Researcher: The target is CadC, a cadmium resistance transcriptional regulator from Actinomycetota: MTDESCELLCLDLPEAERVRSLVPSAEVAGVSAARLRALADPTRLRVAMALSAAGGELCVCDLAWVVGASSGLVSHHLRLLRSSGLAASRREGKMVMYTLTEPGEALLRSVTDSTVGSQATS

The starting design is an 88-residue minibinder: SSYEIAEAYLRIFEEKGAAEGVRELAEAGLTKSDFVEALRLVDPEFAARLLASEDSSSVSESVRFVEENEGSEKAEDLVSLLIDRAAN

A model of the two together, with the target as the first chain:
Amino acid sequence: MTDESCELLCLDLPEAERVRSLVPSAEVAGVSAARLRALADPTRLRVAMALSAAGGELCVCDLAWVVGASSGLVSHHLRLLRSSGLAASRREGKMVMYTLTEPGEALLRSVTDSTVGSQATS
Amino acid sequence: SSYEIAEAYLRIFEEKGAAEGVRELAEAGLTKSDFVEALRLVDPEFAARLLASEDSSSVSESVRFVEENEGSEKAEDLVSLLIDRAAN
Repeated sequence: MTDESCELLCLDLPEAERVRSLVPSAEVAGVSAARLRALADPTRLRVAMALSAAGGELCVCDLAWVVGASSGLVSHHLRLLRSSGLAASRREGKMVMYTLTEPGEALLRSVTDSTVGSQATS
Repeated sequence: SSYEIAEAYLRIFEEKGAAEGVRELAEAGLTKSDFVEALRLVDPEFAARLLASEDSSSVSESVRFVEENEGSEKAEDLVSLLIDRAAN
């Protein structure tokens, strides 16, 4: 019904085909978009930051204390981070330990390393 | 606030179980697309089958998923994903 196709390309066809080949599918892009959404909550971002600062594994109780939230809510946020590939869990006895994944560290760094008002040498 | 909404739903799942929890999320307005997107993160094959089916109820299939995978990371993650979509 609605047609929003462009009648002319600004690129020639070989260049347009090259660019198209470098753009991921909508399905692949969806995975990256879900990762971005996983950090789009202030408390969940603080949970991720705590995992990064620890440099190792933390349990739910540690994280609840650090961020000042209930263990139930922290567990909820950890599951959201895990489902998006930003955190991983490991069972240790009766406890579940959490750490950031490599993608989680990289994404968190890109968000927290914003340049505005943030200068290491001044 | 979204924190209060999320905690309310977490309590419903704890007190009333997966079937009632998922049904209450659907009544809060989650669409088939919401269920499919959440399932895509935890079990892409199941999500693809749900999306392709014209006859499946997303509520019924999500309840079945949570019950069949009780205690697993997949079920826990699905519940949290659905709550997050309902709270935001």

How does it sit?

Modeller: Every structure and binding outcome here is computed, not measured. Binder helix 6 lies along the target helix bearing H76, R79, L80, R82 and S83. Binder E73, E76 and D77 form salt bridges with target R82, and binder D84 with target R44. From helix 1, binder Y3 hydrogen-bonds to target T43, and binder E7 to target S70. Each step changes the template, meaning the best design so far.

Researcher: What do L10->A and L41->Q together do to binding strength?

Modeller: Predicted strength falls sharply. Binder L10 rests against target H76, which alanine no longer reaches. Binder position 41, in helix 3, trades contact with target A34 for a hydrogen bond to target S84, and binder Y3 loses target T43. Neither change can be blamed alone.

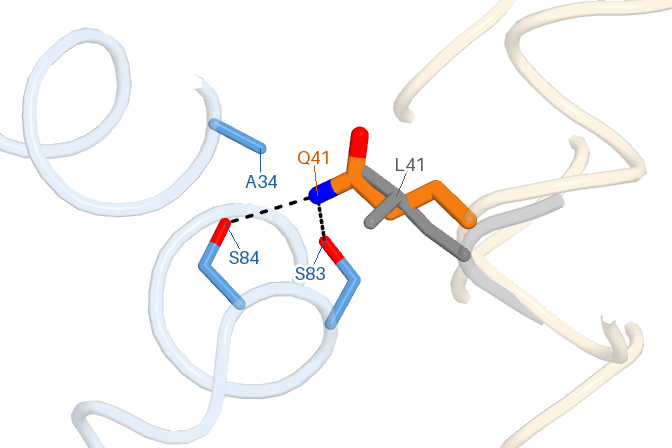
L41->Q near target A34, S83 and S84, with the old side chain gray, the new orange and target residues blue. Dashes in these pictures mark polar contacts in a single prediction; the text follows the consensus of the predictions, so the two can differ.

Researcher: Is L81->Y likely to hurt the interaction?

Modeller: Yes, badly, the prediction says. Binder L81 nestles against target L80 and S83, while the tyrosine variant has no reliable placement. The ring is probably too bulky.

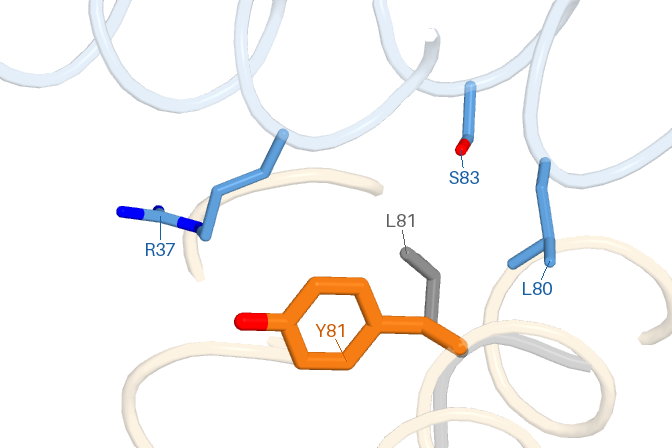
L81->Y, overlaid on the template's pose, near target R37, L80 and S83.

Researcher: Does L10->F make a weaker binder?

Modeller: Yes, much weaker as modelled, and its position becomes uncertain. Phenylalanine stays hydrophobic, so the space beside target H76 may suit leucine's shape better than a rigid ring.

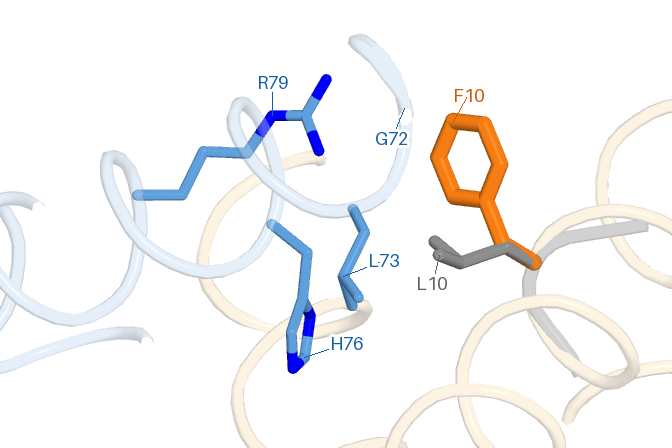
L10->F near target G72, L73, H76 and R79.

Researcher: Does the D77->N variant gain or lose affinity?

Modeller: It loses much of its predicted affinity, with no dependable docking. Binder D77 pairs with target R82 and touches target S83. Asparagine is similar in size but neutral, suggesting that the charge matters.

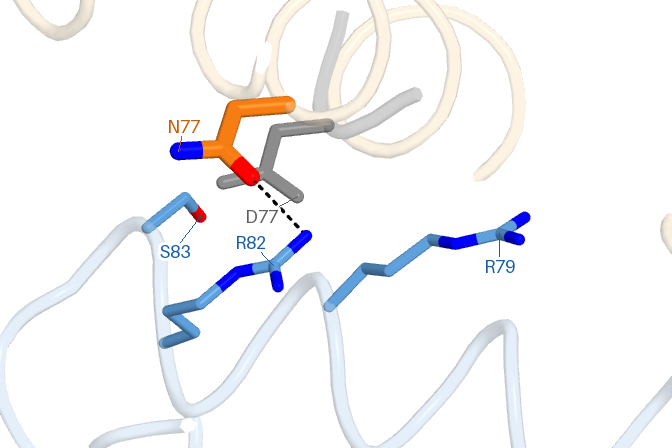
D77->N near target R79, R82 and S83.

Researcher: What is the impact of L41->T with S80->Q?

Modeller: Computed binding strength drops steeply, leaving the arrangement unclear. Binder S80 hydrogen-bonds to target H76 and R79 and sits against target L80. Glutamine may crowd that spot, though replacing binder L41 beside target A34 could contribute.

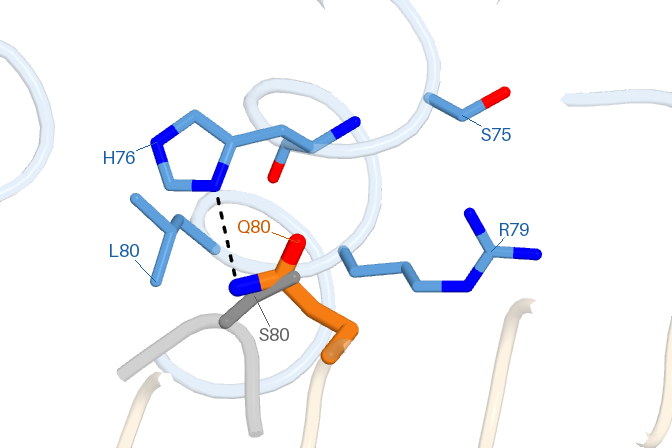
S80->Q near target S75, H76, R79 and L80.

Researcher: Would D77->E with D84->E hurt?

Modeller: Yes, it is expected to hurt greatly, and no trustworthy complex emerges. Both binder acids keep their charge but lengthen, so the bridge to target R82 or R44 may depend on aspartate's shorter reach.

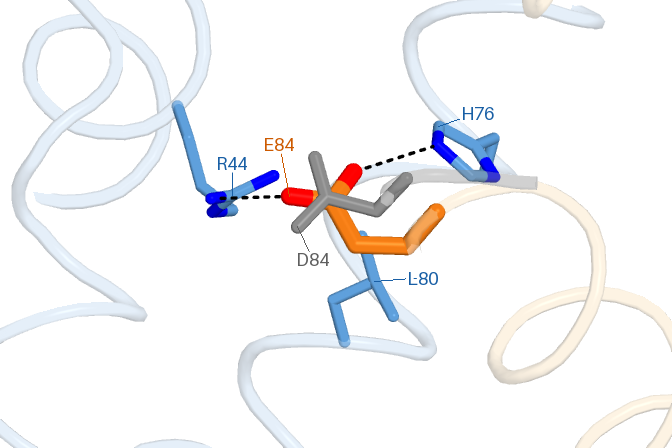
D84->E near target R44, H76 and L80.

Researcher: Does S80->V weaken the binder?

Modeller: Yes, severely in the prediction, with no settled placement. Valine adds branching and removes the hydroxyl, so it probably fits poorly between target H76 and R79.

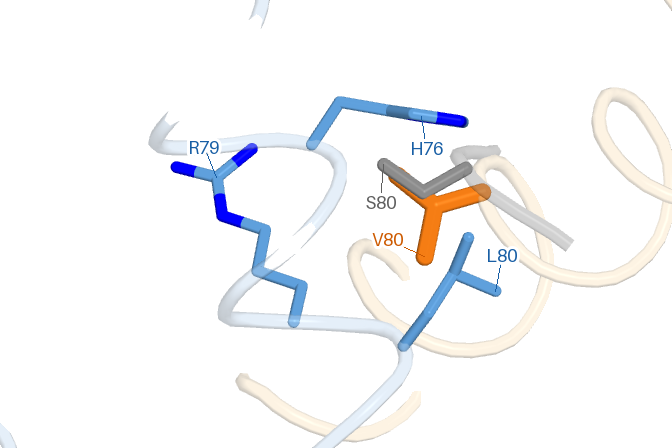
S80->V near target H76, R79 and L80.

Researcher: Does S80->D gain or lose affinity?

Modeller: Predicted affinity falls a long way, and the docking is doubtful. An acid might seem suited to target R79, but burying a larger, charged group against target L80 is probably costly.

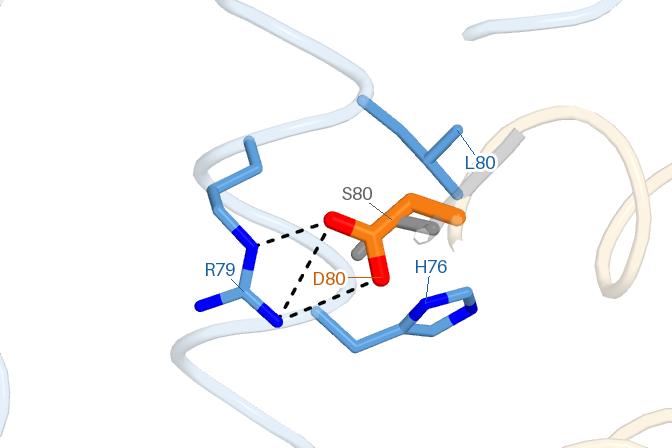
S80->D near target H76, R79 and L80.

Researcher: How do R64->E and E76->L affect binding strength?

Modeller: It decreases greatly in the model. Binder position 64 has no lasting target contact either way. Leucine at binder 76 still touches target R79 but loses the bridge to target R82. Binder E73 and D77 pick up bridges to R79, while binder Y3 leaves target T43. The lost acid is a plausible but unisolated cause.

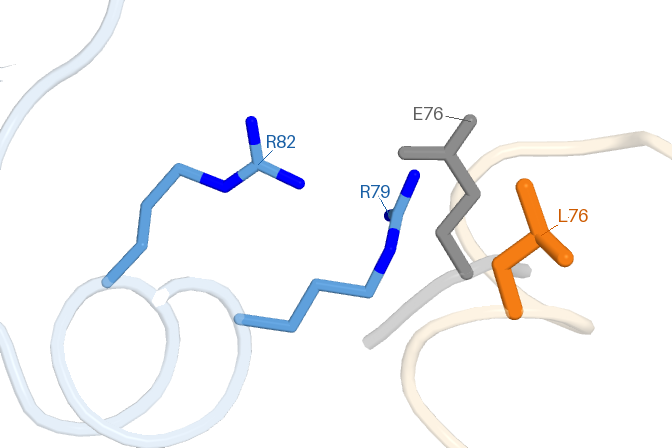
E76->L near target R79 and R82.

Researcher: Is E76->K likely to hurt?

Modeller: Yes, it is predicted to, though less drastically. Lysine gives up the bridge to target R82 and brings positive charge beside target R79, probably causing repulsion. Binder Y3 again loses target T43, and new contacts, including binder S2 with target D41, do not compensate.

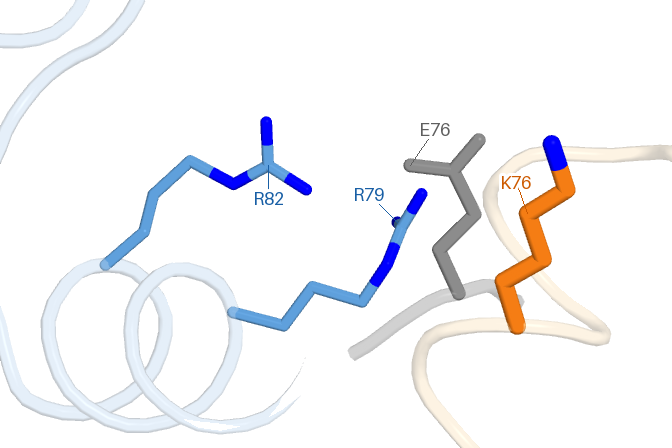
E76->K near target R79 and R82.

Researcher: Does I83->T give a weaker binder?

Modeller: Yes, weaker by prediction. Binder I83 leans on target H76, whereas the smaller, more polar threonine makes no persistent contact. Binder Y3 also slips off target T43, so this hydrophobic support may steady the wider interface.

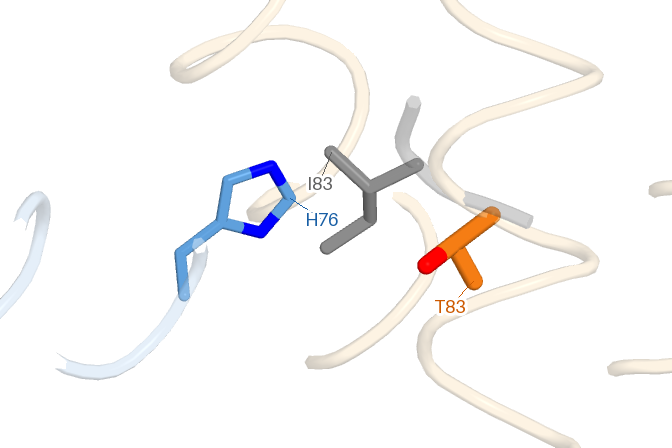
I83->T near target H76.

Researcher: Do L41->Y and D77->G together gain or lose affinity?

Modeller: The expected loss is large, with no credible placement. Glycine removes the acid facing target R82 and tends to destabilize helices, while tyrosine adds bulk near target A34. Either could be responsible.

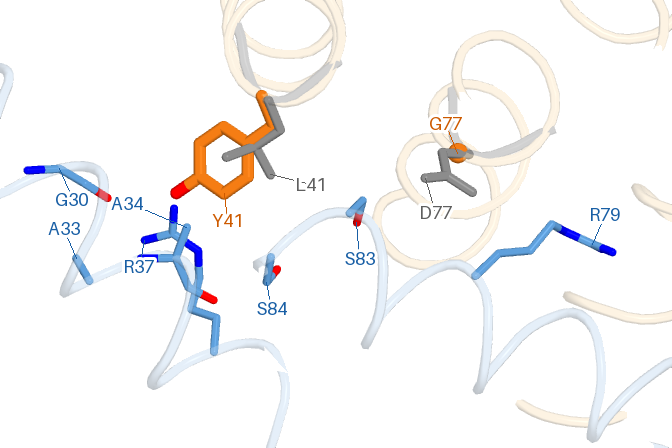
D77->G and L41->Y, overlaid on the template's pose, near target A34, R37, R79 and S83.

Researcher: What is the effect of L51->E with S58->V?

Modeller: Predicted binding strength increases, and this becomes the template. These binder positions, in helices 4 and 5, make no sustained target contact before or after. Binder S80 exchanges its hydrogen bond to target R79 for simple contact, which hardly explains the gain. The effect may come through the binder's fold, and neither change can take sole credit.

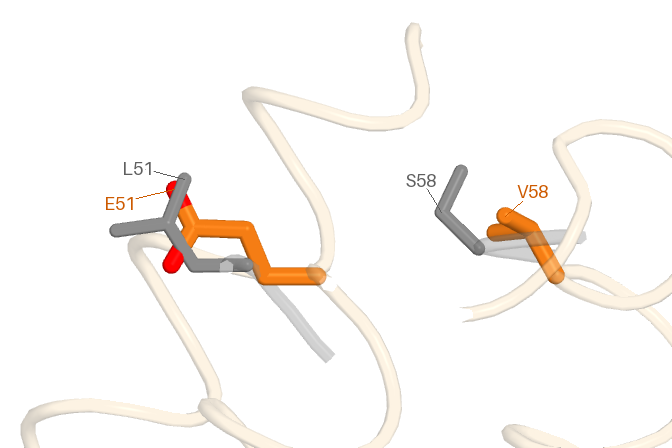
L51->E and S58->V, with no target residue close enough to draw.

Researcher: Would Y3->F with I83->F hurt the interaction?

Modeller: Yes, the modelled harm is large, and the complex is poorly defined. In this template, binder Y3 hydrogen-bonds to target D41 and T43 and touches target L73. Phenylalanine lacks its hydroxyl, but the ring at binder 83 could equally crowd target H76.

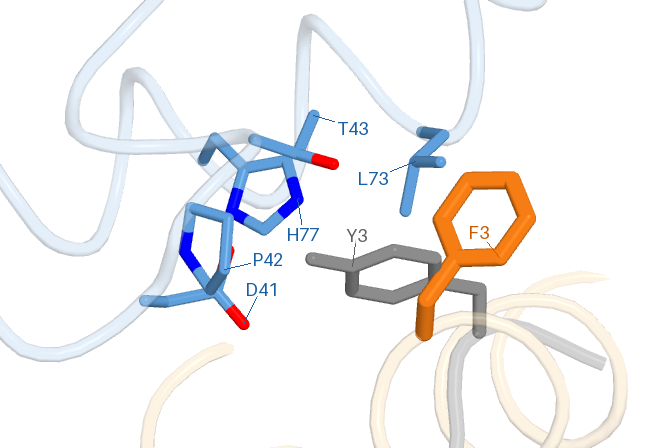
Y3->F near target D41, P42, T43, L73 and H77.

Researcher: Does I83->Y alone weaken binding?

Modeller: Yes, greatly as computed, without a convincing fit. Taken with the threonine result, this suggests target H76 prefers a medium-sized aliphatic neighbour here.

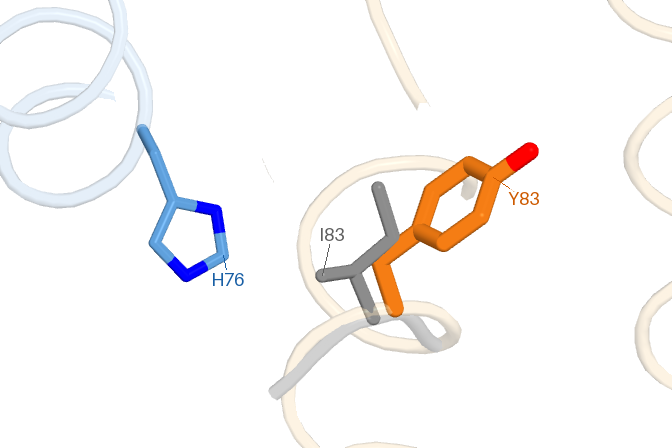
I83->Y near target H76.

Researcher: Does the variant with E73->K and D84->Y gain or lose affinity?

Modeller: It loses heavily in the prediction, and where it sits is uncertain. Binder E73 bridges to target R82 and hydrogen-bonds to target S89, while binder D84 bridges to target R44. Both acids disappear, so their separate importance is unknown.

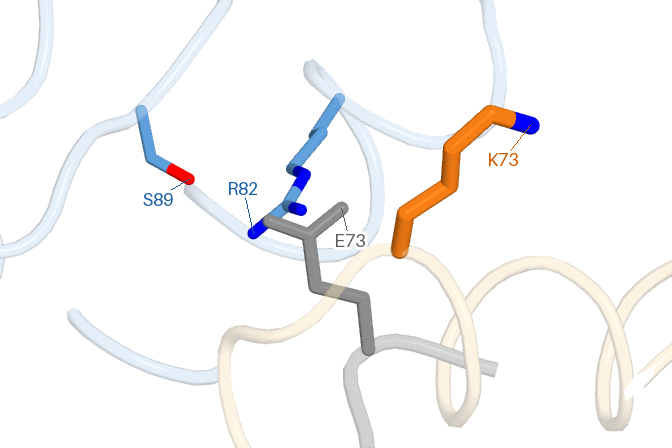
E73->K near target R82 and S89.

Researcher: What does E76->S do to binding strength?

Modeller: The predicted decrease is large, with no clear docking. Serine lacks both the charge for target R82 and the length to lie along target R79. Lysine keeps that length, which may be why it costs less.

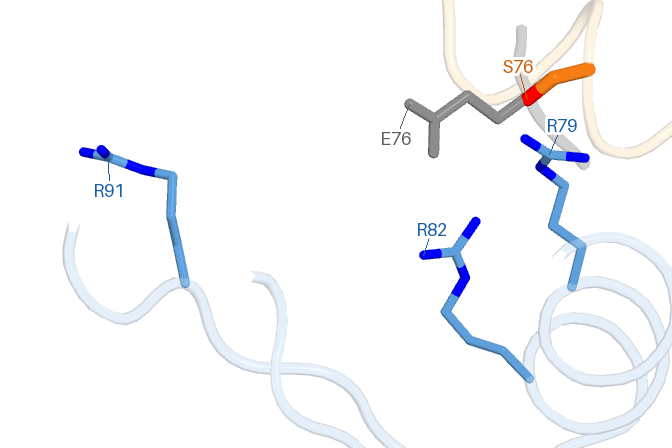
E76->S near target R79, R82 and R91.

Researcher: Is Y3->D likely to hurt?

Modeller: No, it is predicted to help, and it is kept. Binder D3 still hydrogen-bonds to target T43 and touches target L73. It loses tyrosine's bonds to target D41 and the T43 backbone but gains one to target H77, and binder S80 recovers its bond to target R79. These gains apparently outweigh having a like charge near target D41.

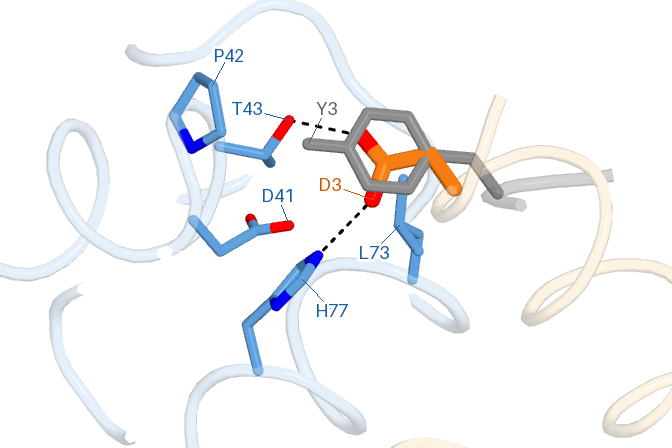
Y3->D near target D41, P42, T43, L73 and H77.

Researcher: Which design is best overall?

Modeller: The one carrying Y3->D, L51->E and S58->V, predicted to bind far better than the start, with a confidently modelled interface: SSDEIAEAYLRIFEEKGAAEGVRELAEAGLTKSDFVEALRLVDPEFAARLEASEDSSVVSESVRFVEENEGSEKAEDLVSLLIDRAAN

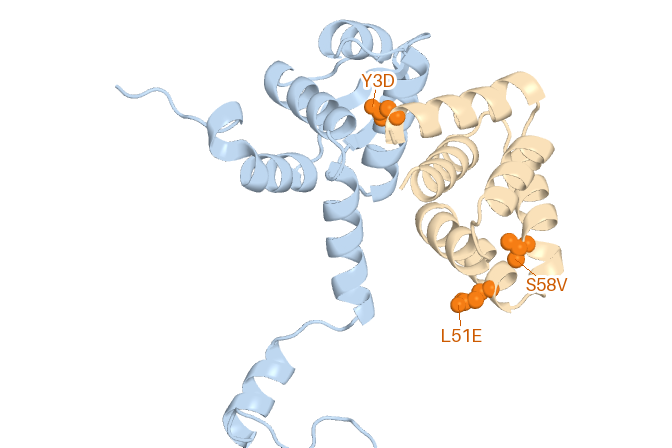
The final complex, with the target pale blue, the binder pale orange and side chains differing from the start as orange spheres.

Researcher: What does this target want from a binder?

Modeller: The predictions favor an acidic helix facing the target's arginines: binder E73, E76 and D77 toward R82, and binder D84 toward R44. The evidence is clearest at 76 and 77, where single changes isolate the effect. Between these acids, they favor a small serine at binder 80, bonding to target H76 and R79. Medium aliphatic side chains suit binder 10 and 83 against target H76, and binder 81 against target L80. At binder 3, aspartate reaching target T43 and H77 is preferred to tyrosine, and the distant E51 and V58 are favored as a pair. The predictions argue against aromatic rings at binder 10, 81 or 83, anything larger than serine at 80, and neutralizing or reversing the acids that face target R82.